Biochemist: The target is a ToxN/AbiQ family toxin of a type III toxin-antitoxin system, from Mycoplasmatota.

Target sequence: MSFLLSDMNFYSVDLSYIEALYAQDHEVYRNIIDSNYERKPYIGILTHINGRDYLIPLTSPKIKHVKWHYKTKTSFLIYETIDRSLLSTHDIFKVIPGSTDVNKILSVIDIKKMIPVKHGIYTYIDISMEQNLQYKSLLTKEYQFIKAIRREIVESASAIYNKLLNGELIKFGCNFLLLESICDSYTI

Starting minibinder: DEFDYSYFLLQIQGYLYAIEKTGDKEAARAILASFIEFMKEKGKLTDEDFSERDIEELFEAEAE

Predicted starting complex, target first:
Amino acid sequence: MSFLLSDMNFYSVDLSYIEALYAQDHEVYRNIIDSNYERKPYIGILTHINGRDYLIPLTSPKIKHVKWHYKTKTSFLIYETIDRSLLSTHDIFKVIPGSTDVNKILSVIDIKKMIPVKHGIYTYIDISMEQNLQYKSLLTKEYQFIKAIRREIVESASAIYNKLLNGELIKFGCNFLLLESICDSYTI
Amino acid sequence: DEFDYSYFLLQIQGYLYAIEKTGDKEAARAILASFIEFMKEKGKLTDEDFSERDIEELFEAEAE
Repeated sequence: MSFLLSDMNFYSVDLSYIEALYAQDHEVYRNIIDSNYERKPYIGILTHINGRDYLIPLTSPKIKHVKWHYKTKTSFLIYETIDRSLLSTHDIFKVIPGSTDVNKILSVIDIKKMIPVKHGIYTYIDISMEQNLQYKSLLTKEYQFIKAIRREIVESASAIYNKLLNGELIKFGCNFLLLESICDSYTI
Repeated sequence: DEFDYSYFLLQIQGYLYAIEKTGDKEAARAILASFIEFMKEKGKLTDEDFSERDIEELFEAEAE
């Protein structure tokens, strides 16, 4: 096996680093929702590809994800099956044919948006220490879902990276080699 | 006249399912884009909810 399995724990990334990457590659994911001055953290799962740390972002569900398949070569929808009556306003969900249950999308593992990282720019997220109980519950559900599919996530990330090495561009994906050069030169 | 977000999502899924059965993804994209622009003009959706970039990604994220 040419890749290493990891625990895929959650980490946050220094926003200054994210901006440095985005300045050179606009495919880099940015969570720029700051209606009251606060910036949302960049959060993802850590893995290793080709001897380098990569962080695969967990992105917020959006209307477009209603059309996406649950699993593709470039993304995974993290979801929870619930009774339709339990939906909140603005929940993103997919219908289940013939059922009164729906699949509420909790987040998206957007593998094509993965970025290289290095020690000093990311910080471990200990879910047990999260003070916001709703957010803690969300992170816990997401972690359990990810744990169940971690091998598939790692395999997809390696496959996407190898496509780029072979000269194939991943539409809407990050330019991993460019970003690696930025990561190497980034001053902590 | 309150915007019903859940009903909107059900309409979108039903609409896209019907168009996919015809196989004309470009027509589906164009009609959806027009509807979303109309909803934005009415103040019911924002670019954060559904951007022009999101429309471009809509059919590119299908299973391979």

Every structure and binding outcome we discuss is computed rather than measured.

What happens when the binder takes R53K, F59L and A63P?

Structural biologist: In helix 3, R53 forms a salt bridge with target E27 and touches F172, though it sits near the like-charged K113. F59 rests on target K67, and A63 in the tail makes a backbone hydrogen bond to target H69. Predicted affinity falls sharply. No reliable pose emerges, so the cause is unclear, but lysine lacks arginine's broad charged group and proline restricts the backbone. The starting design remains the current lead.

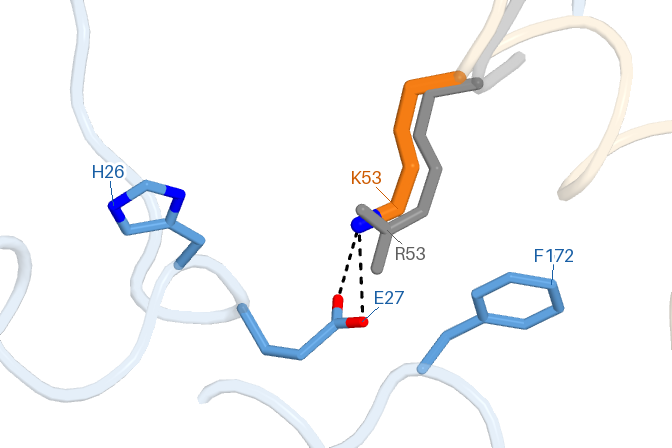
R53K beside target H26, E27 and F172, with the old side chain gray, the new one orange and target residues blue. These views use one predicted model apiece and draw its polar contacts as dashes; the discussion ignores those that don't recur across predictions.

Biochemist: What about F8Q, E20D, E57L and E64L?

Structural biologist: F8 grazes target I63, E20 pairs with target K67, and E64 touches target K73. E57 reaches target K64 through a salt bridge, W68 through a backbone hydrogen bond and F172 through packing. This design is far less likely to bind, by the model, and its placement is uncertain. Shortening one lysine's acidic partner and removing another's may contribute.

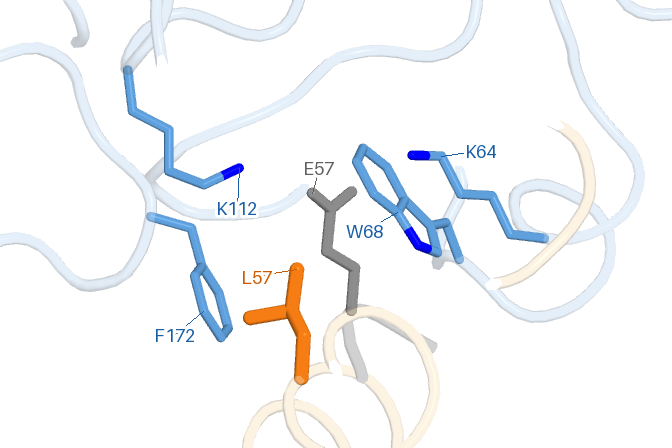
E57L with target K64, W68, K112 and F172.

Biochemist: And S6I alone?

Structural biologist: S6, in helix 1, lies against target F93. The mutation is predicted to strengthen binding. Isoleucine keeps that contact and adds target L87, probably covering this hydrophobic patch better than a small polar serine. Although binder E56 loses contact with target F172, this becomes the current lead.

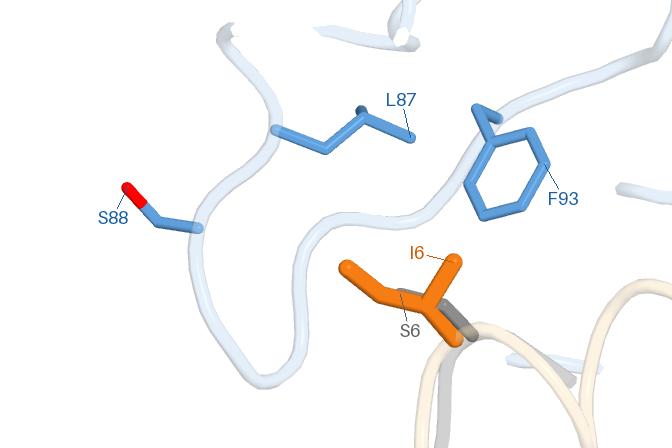
S6I with target L87, S88 and F93.

Biochemist: How does it respond to I6K with E48P?

Structural biologist: I6 covers target L87 and F93, while loop residue E48 hydrogen-bonds to the backbone of target D34. The pair is expected to reduce affinity greatly, leaving no dependable pose. A charge on the hydrophobic patch could be responsible, as could proline's effect on the loop. We keep I6 and E48.

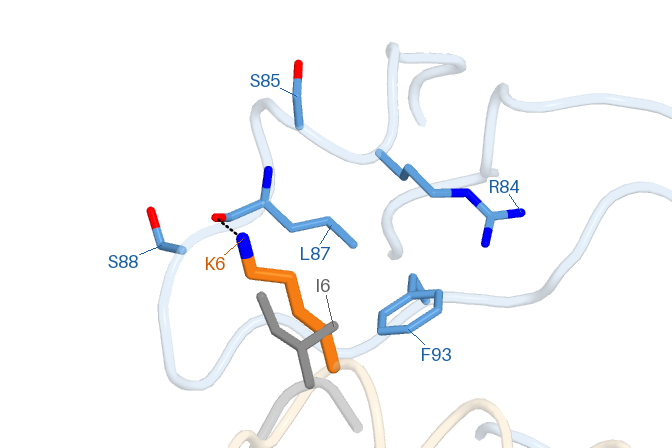
I6K with target R84, S85, L87, S88 and F93.

Biochemist: What do Q13Y, S51Y, R53I and A61L do?

Structural biologist: Q13, in helix 1, hydrogen-bonds to the target backbone at F93 and V95. Loop residue S51 has no stable partner, R53 pairs with target E27, and A61 touches target W68 while bonding backbone to backbone with H69. Predicted affinity drops steeply, so none is retained. The model cannot place this binder with confidence; losing the polar groups of Q13 and R53 is one plausible cause.

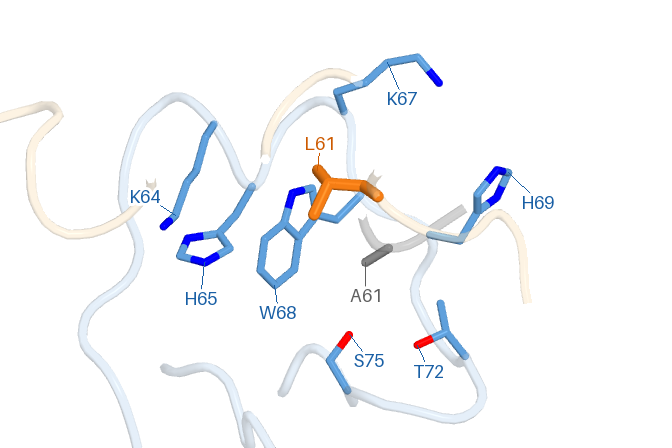
A61L laid onto the earlier design's pose, with target K64, H65, K67, W68, H69, T72 and S75.

Biochemist: And Y5F, A61G and E64Q?

Structural biologist: In the current lead, Y5 of helix 1 touches target H90, A61 meets target W68 and H69, and E64 lies on target K73. Predicted affinity rises, and all three carry forward. F5 nestles against target I63, H90 and I92, G61 keeps the backbone bond to H69, and Q64 only brushes K73. Removing the hydroxyl may let the ring settle among nonpolar side chains, though its contribution isn't isolated.

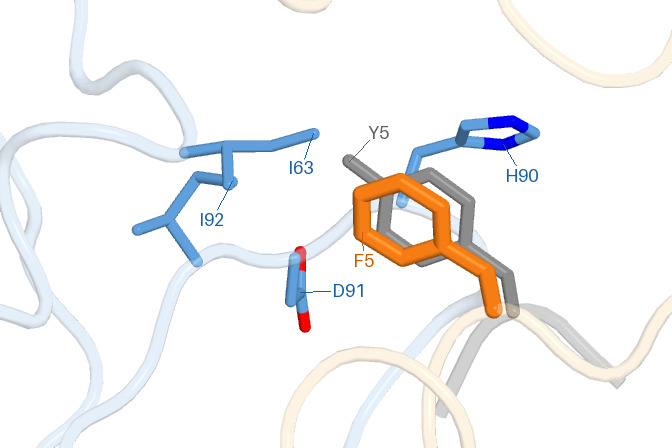
Y5F with target I63, H90, D91 and I92.

Biochemist: What follows from R53L and E57F?

Structural biologist: R53 and E57 form salt bridges with target E27 and K64 respectively, and both touch F172, although each also sits near a like charge. The mutations are predicted to weaken binding severely and are dropped. There is no trustworthy pose, but I suspect hydrophobic side chains cannot replace those charge pairs.

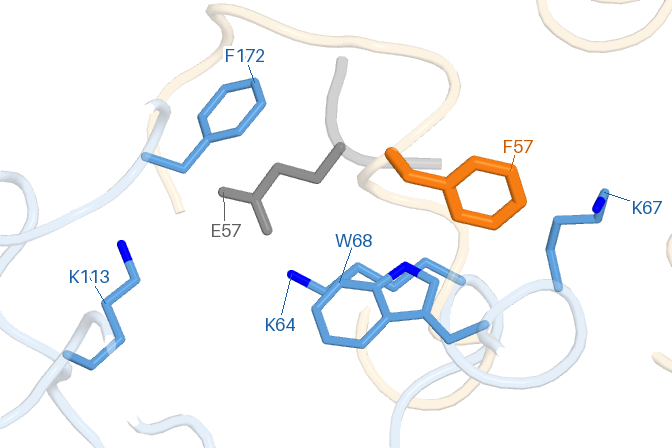
E57F laid onto the earlier design's pose, with target K64, K67, W68, K113 and F172.

Biochemist: How about A63D?

Structural biologist: A63 now has no consistent target contact. Predicted affinity is essentially unchanged. Aspartate merely skims target H69, apparently adding little, and the current lead stands.

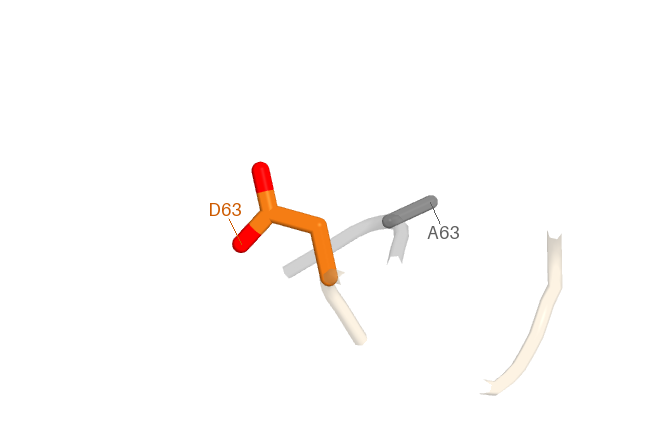
A63D, with no target residue close enough to draw.

Biochemist: And L9N?

Structural biologist: L9, in helix 1, sits among target I63, I92 and F93. The mutation is expected to reduce affinity. Asparagine retains only F93, while binder F8 picks up contact with I63. A polar amide probably suits this greasy surface poorly, so leucine stays.

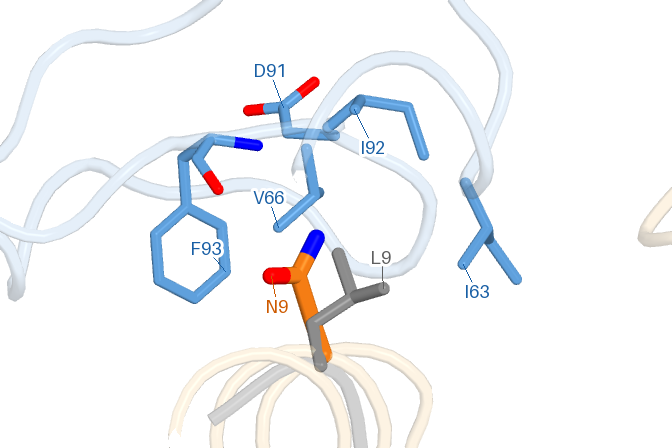
L9N with target I63, V66, D91, I92 and F93.

Biochemist: What is predicted for L10V, R53Q and D54V?

Structural biologist: L10 leans on target F93, R53 pairs with target E27, and D54 in helix 3 bridges to target K62 and K64. Binding becomes much less likely, by the model, and the set is discarded. Without a credible pose I can only infer that neutralizing both charges is costly; the shorter valine at position 10 might matter too.

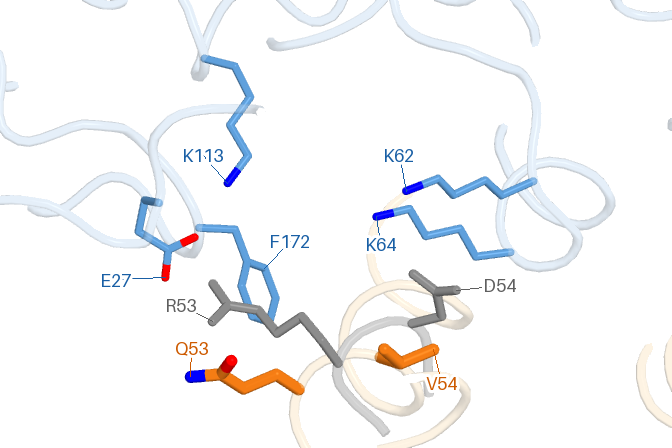
R53Q and D54V with target E27, K62, K64, K113 and F172.

Biochemist: And for L9W, E20M, F59Q and G61L?

Structural biologist: L9 occupies the hydrophobic patch, E20 and F59 both engage target K67, and G61 bonds to the backbone of target H69. Predicted affinity falls a long way, leaving the current lead in place. No clear arrangement emerges. Crowding at positions 9 or 61 and a poorer hold on K67 are all possible.

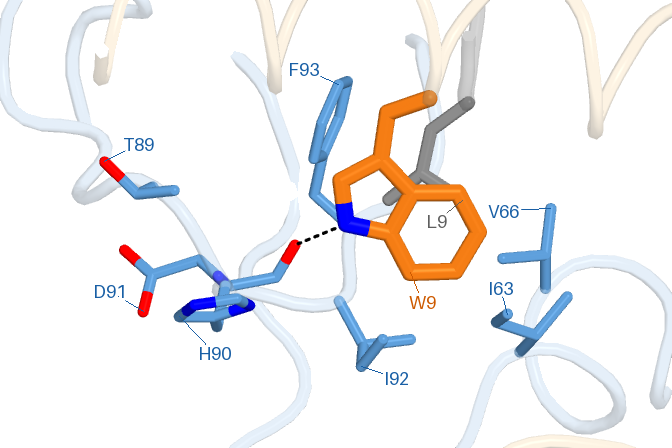
L9W with target I63, V66, T89, H90, D91, I92 and F93.

Biochemist: What about I19Y, L58M and E62D?

Structural biologist: I19, in helix 1, has no regular target partner. L58, in helix 3, lies against target K64 and K67 and makes a backbone hydrogen bond to W68. In the tail, E62 pairs with target K67 and touches H69. Together the mutations are expected to enhance affinity, and this becomes the current lead. Y19 reaches K67, M58 keeps both lysine contacts, and binder E57 gains packing against K64. That packing may outweigh the losses: D62 has no lasting contact, and the backbone bonds from positions 58 and 61 disappear.

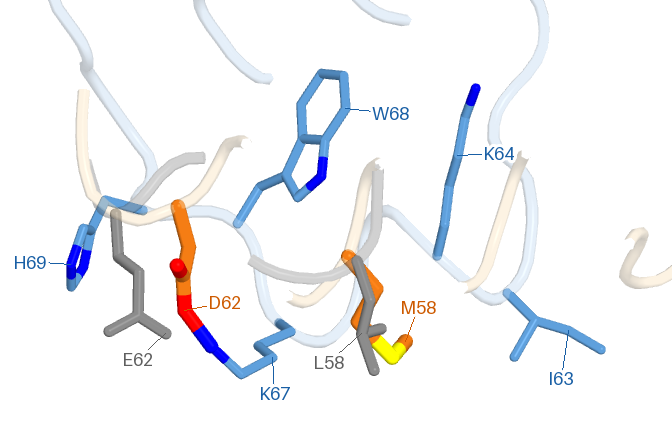
L58M and E62D with target I63, K64, K67, W68 and H69.

Biochemist: What does Q13E do by itself?

Structural biologist: Q13 touches target V66, K94 and V95 and hydrogen-bonds to the backbone of F93 and V95. The mutation is predicted to weaken binding drastically. Glutamate keeps only V66, and binder F59 loses target K67. Glutamine's amide can both donate and accept hydrogen bonds, whereas a carboxylate only accepts and is costly to strip of water. That probably explains the difference, and Q13 stays.

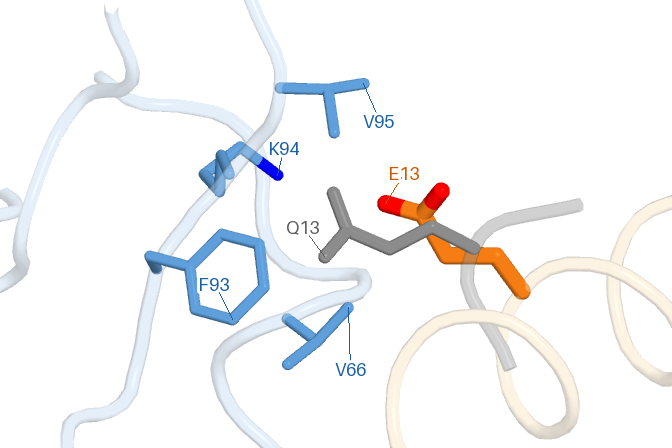
Q13E with target V66, F93, K94 and V95.

Biochemist: And A27K, K44Y, E60D and A63D?

Structural biologist: Only E60, in helix 3, steadily engages the target, pairing with K171 and touching F172. A27 is in helix 2, and K44 and A63 are in loops. Predicted affinity rises, so all four join the current lead. D60 rests against K171 and F172 without the salt bridge, and the others still lack stable partners. These contacts don't explain the gain.

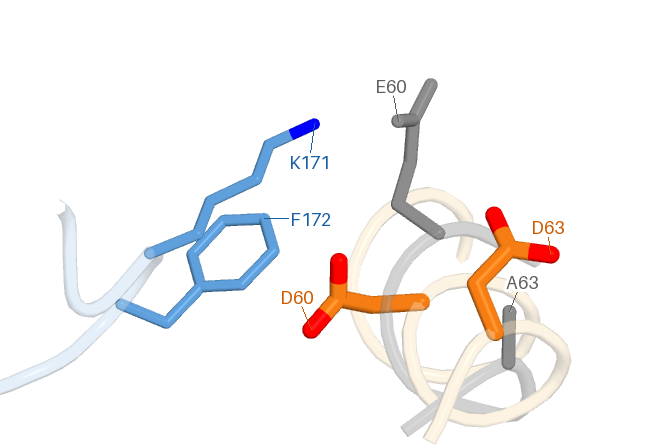
E60D and A63D with target K171 and F172.

Biochemist: How do F5E and Q64R fare?

Structural biologist: F5 contacts target I63, H90 and I92, while Q64 lightly brushes target T72, K73 and T74. By the model, this design is less likely to bind, and it is set aside. E5 touches target T89 and hydrogen-bonds to H90 but leaves both isoleucines. Binder R64 and D62 gain hydrogen bonds to target H69. The new polar contacts seemingly fail to repay the lost aromatic packing.

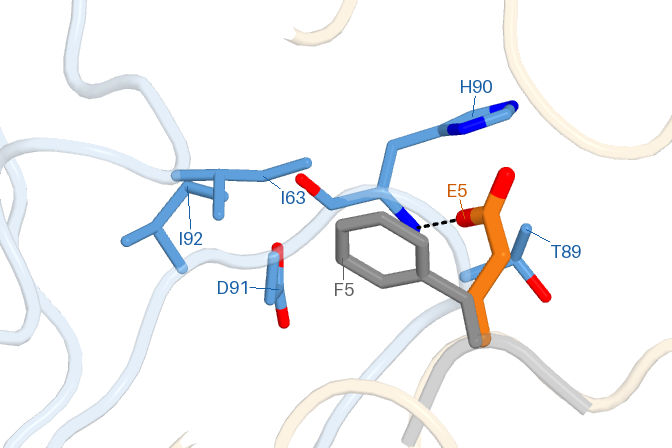
F5E with target I63, T89, H90, D91 and I92.

Biochemist: What about E26A and L32V?

Structural biologist: Both sit in helix 2 without sustained target contact. The pair is predicted to strengthen binding and is carried forward. Neither new residue engages the target either. Elsewhere, binder E20 regains its salt bridge with target K67, and binder L45 meets target I63. Binder L16, Y19 and D54 lose contacts with target V66, K67 and K62 respectively, and binder E57 nears the target's like-charged E27. The helices may shift subtly, but the contacts offer no clear explanation.

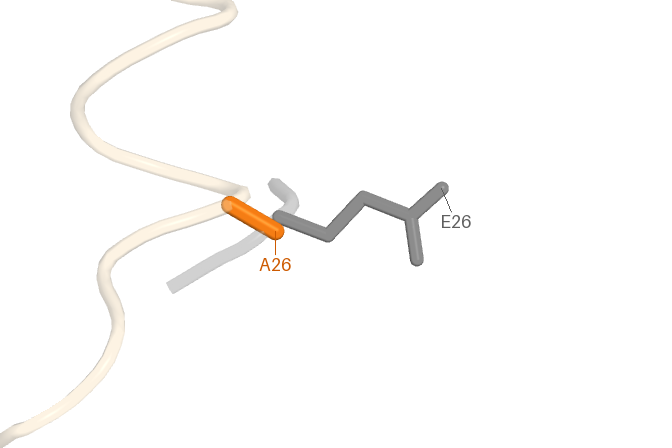
E26A, with no target residue near enough to show.

Biochemist: And F5L, L10T, D54L and G61Y?

Structural biologist: F5 lies on target I63, H90 and I92, and L10 on F93. D54 pairs with target K64, and G61's backbone now bonds to target K112. This combination is expected to reduce affinity substantially. L5 touches only target T89 and H90, T10 trades F93 for a hydrogen bond to target R84, L54 touches K64 without a salt bridge, and Y61 meets target K67 and H69. Binder D62 also loses its hold on target W68 and the H69 backbone. The damage is probably shared among several sites.

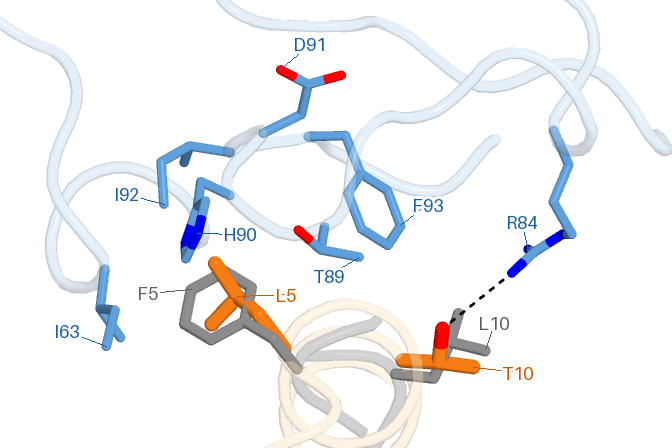
F5L and L10T with target I63, R84, T89, H90, D91, I92 and F93.

Biochemist: Which design comes out best overall?

Structural biologist: The current lead, carrying Y5F, S6I, I19Y, E26A, A27K, L32V, K44Y, L58M, E60D, A61G, E62D, A63D and E64Q. Its predicted affinity is far above the starting design's, and its interface is modelled with confidence.

Final sequence: DEFDFIYFLLQIQGYLYAYEKTGDKAKARAIVASFIEFMKEKGYLTDEDFSERDIEEMFDGDDQ

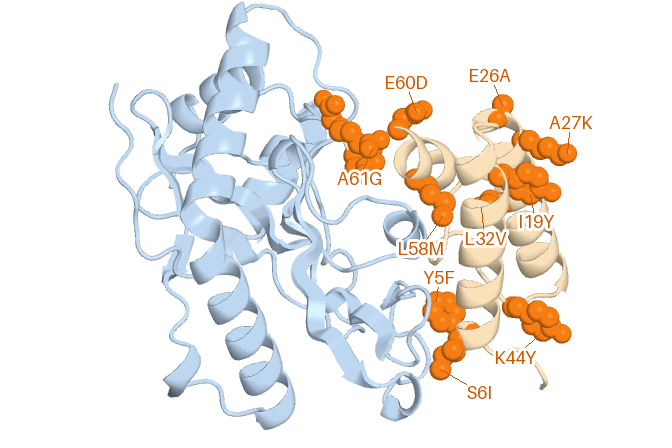
The final complex, with the target pale blue, the binder pale orange and side chains that differ from the start as orange spheres.

Biochemist: So what does this target want from a binder?

Structural biologist: On helix 1, the predictions favor a hydrophobic face, with F5, I6, L9 and L10 covering target I63, L87, I92 and F93, alongside a neutral amide at Q13 that bonds to the target's strand backbone. Single mutations support positions 6, 9 and 13 directly.

Around helix 3, they favor complementary charges: binder R53 with target E27, binder D54 and E57 with target K64, and binder D60 with target K171, plus packing against target F172. Binder L16, M58 and F59 surround target K67, while binder E20 meets its charge. In the tail, they favor a small residue at 61, followed by polar residues that hydrogen-bond to target H69 and the T72 to T74 loop. These preferences rest mostly on combined mutations and modelled contacts, so they are less certain.

The predictions argue against polar or charged residues on the hydrophobic face, and against glutamate at 13. Every design that replaces R53, D54 or E57, or puts a bulky residue at 61, is also predicted to bind far more weakly, though always in the company of other mutations.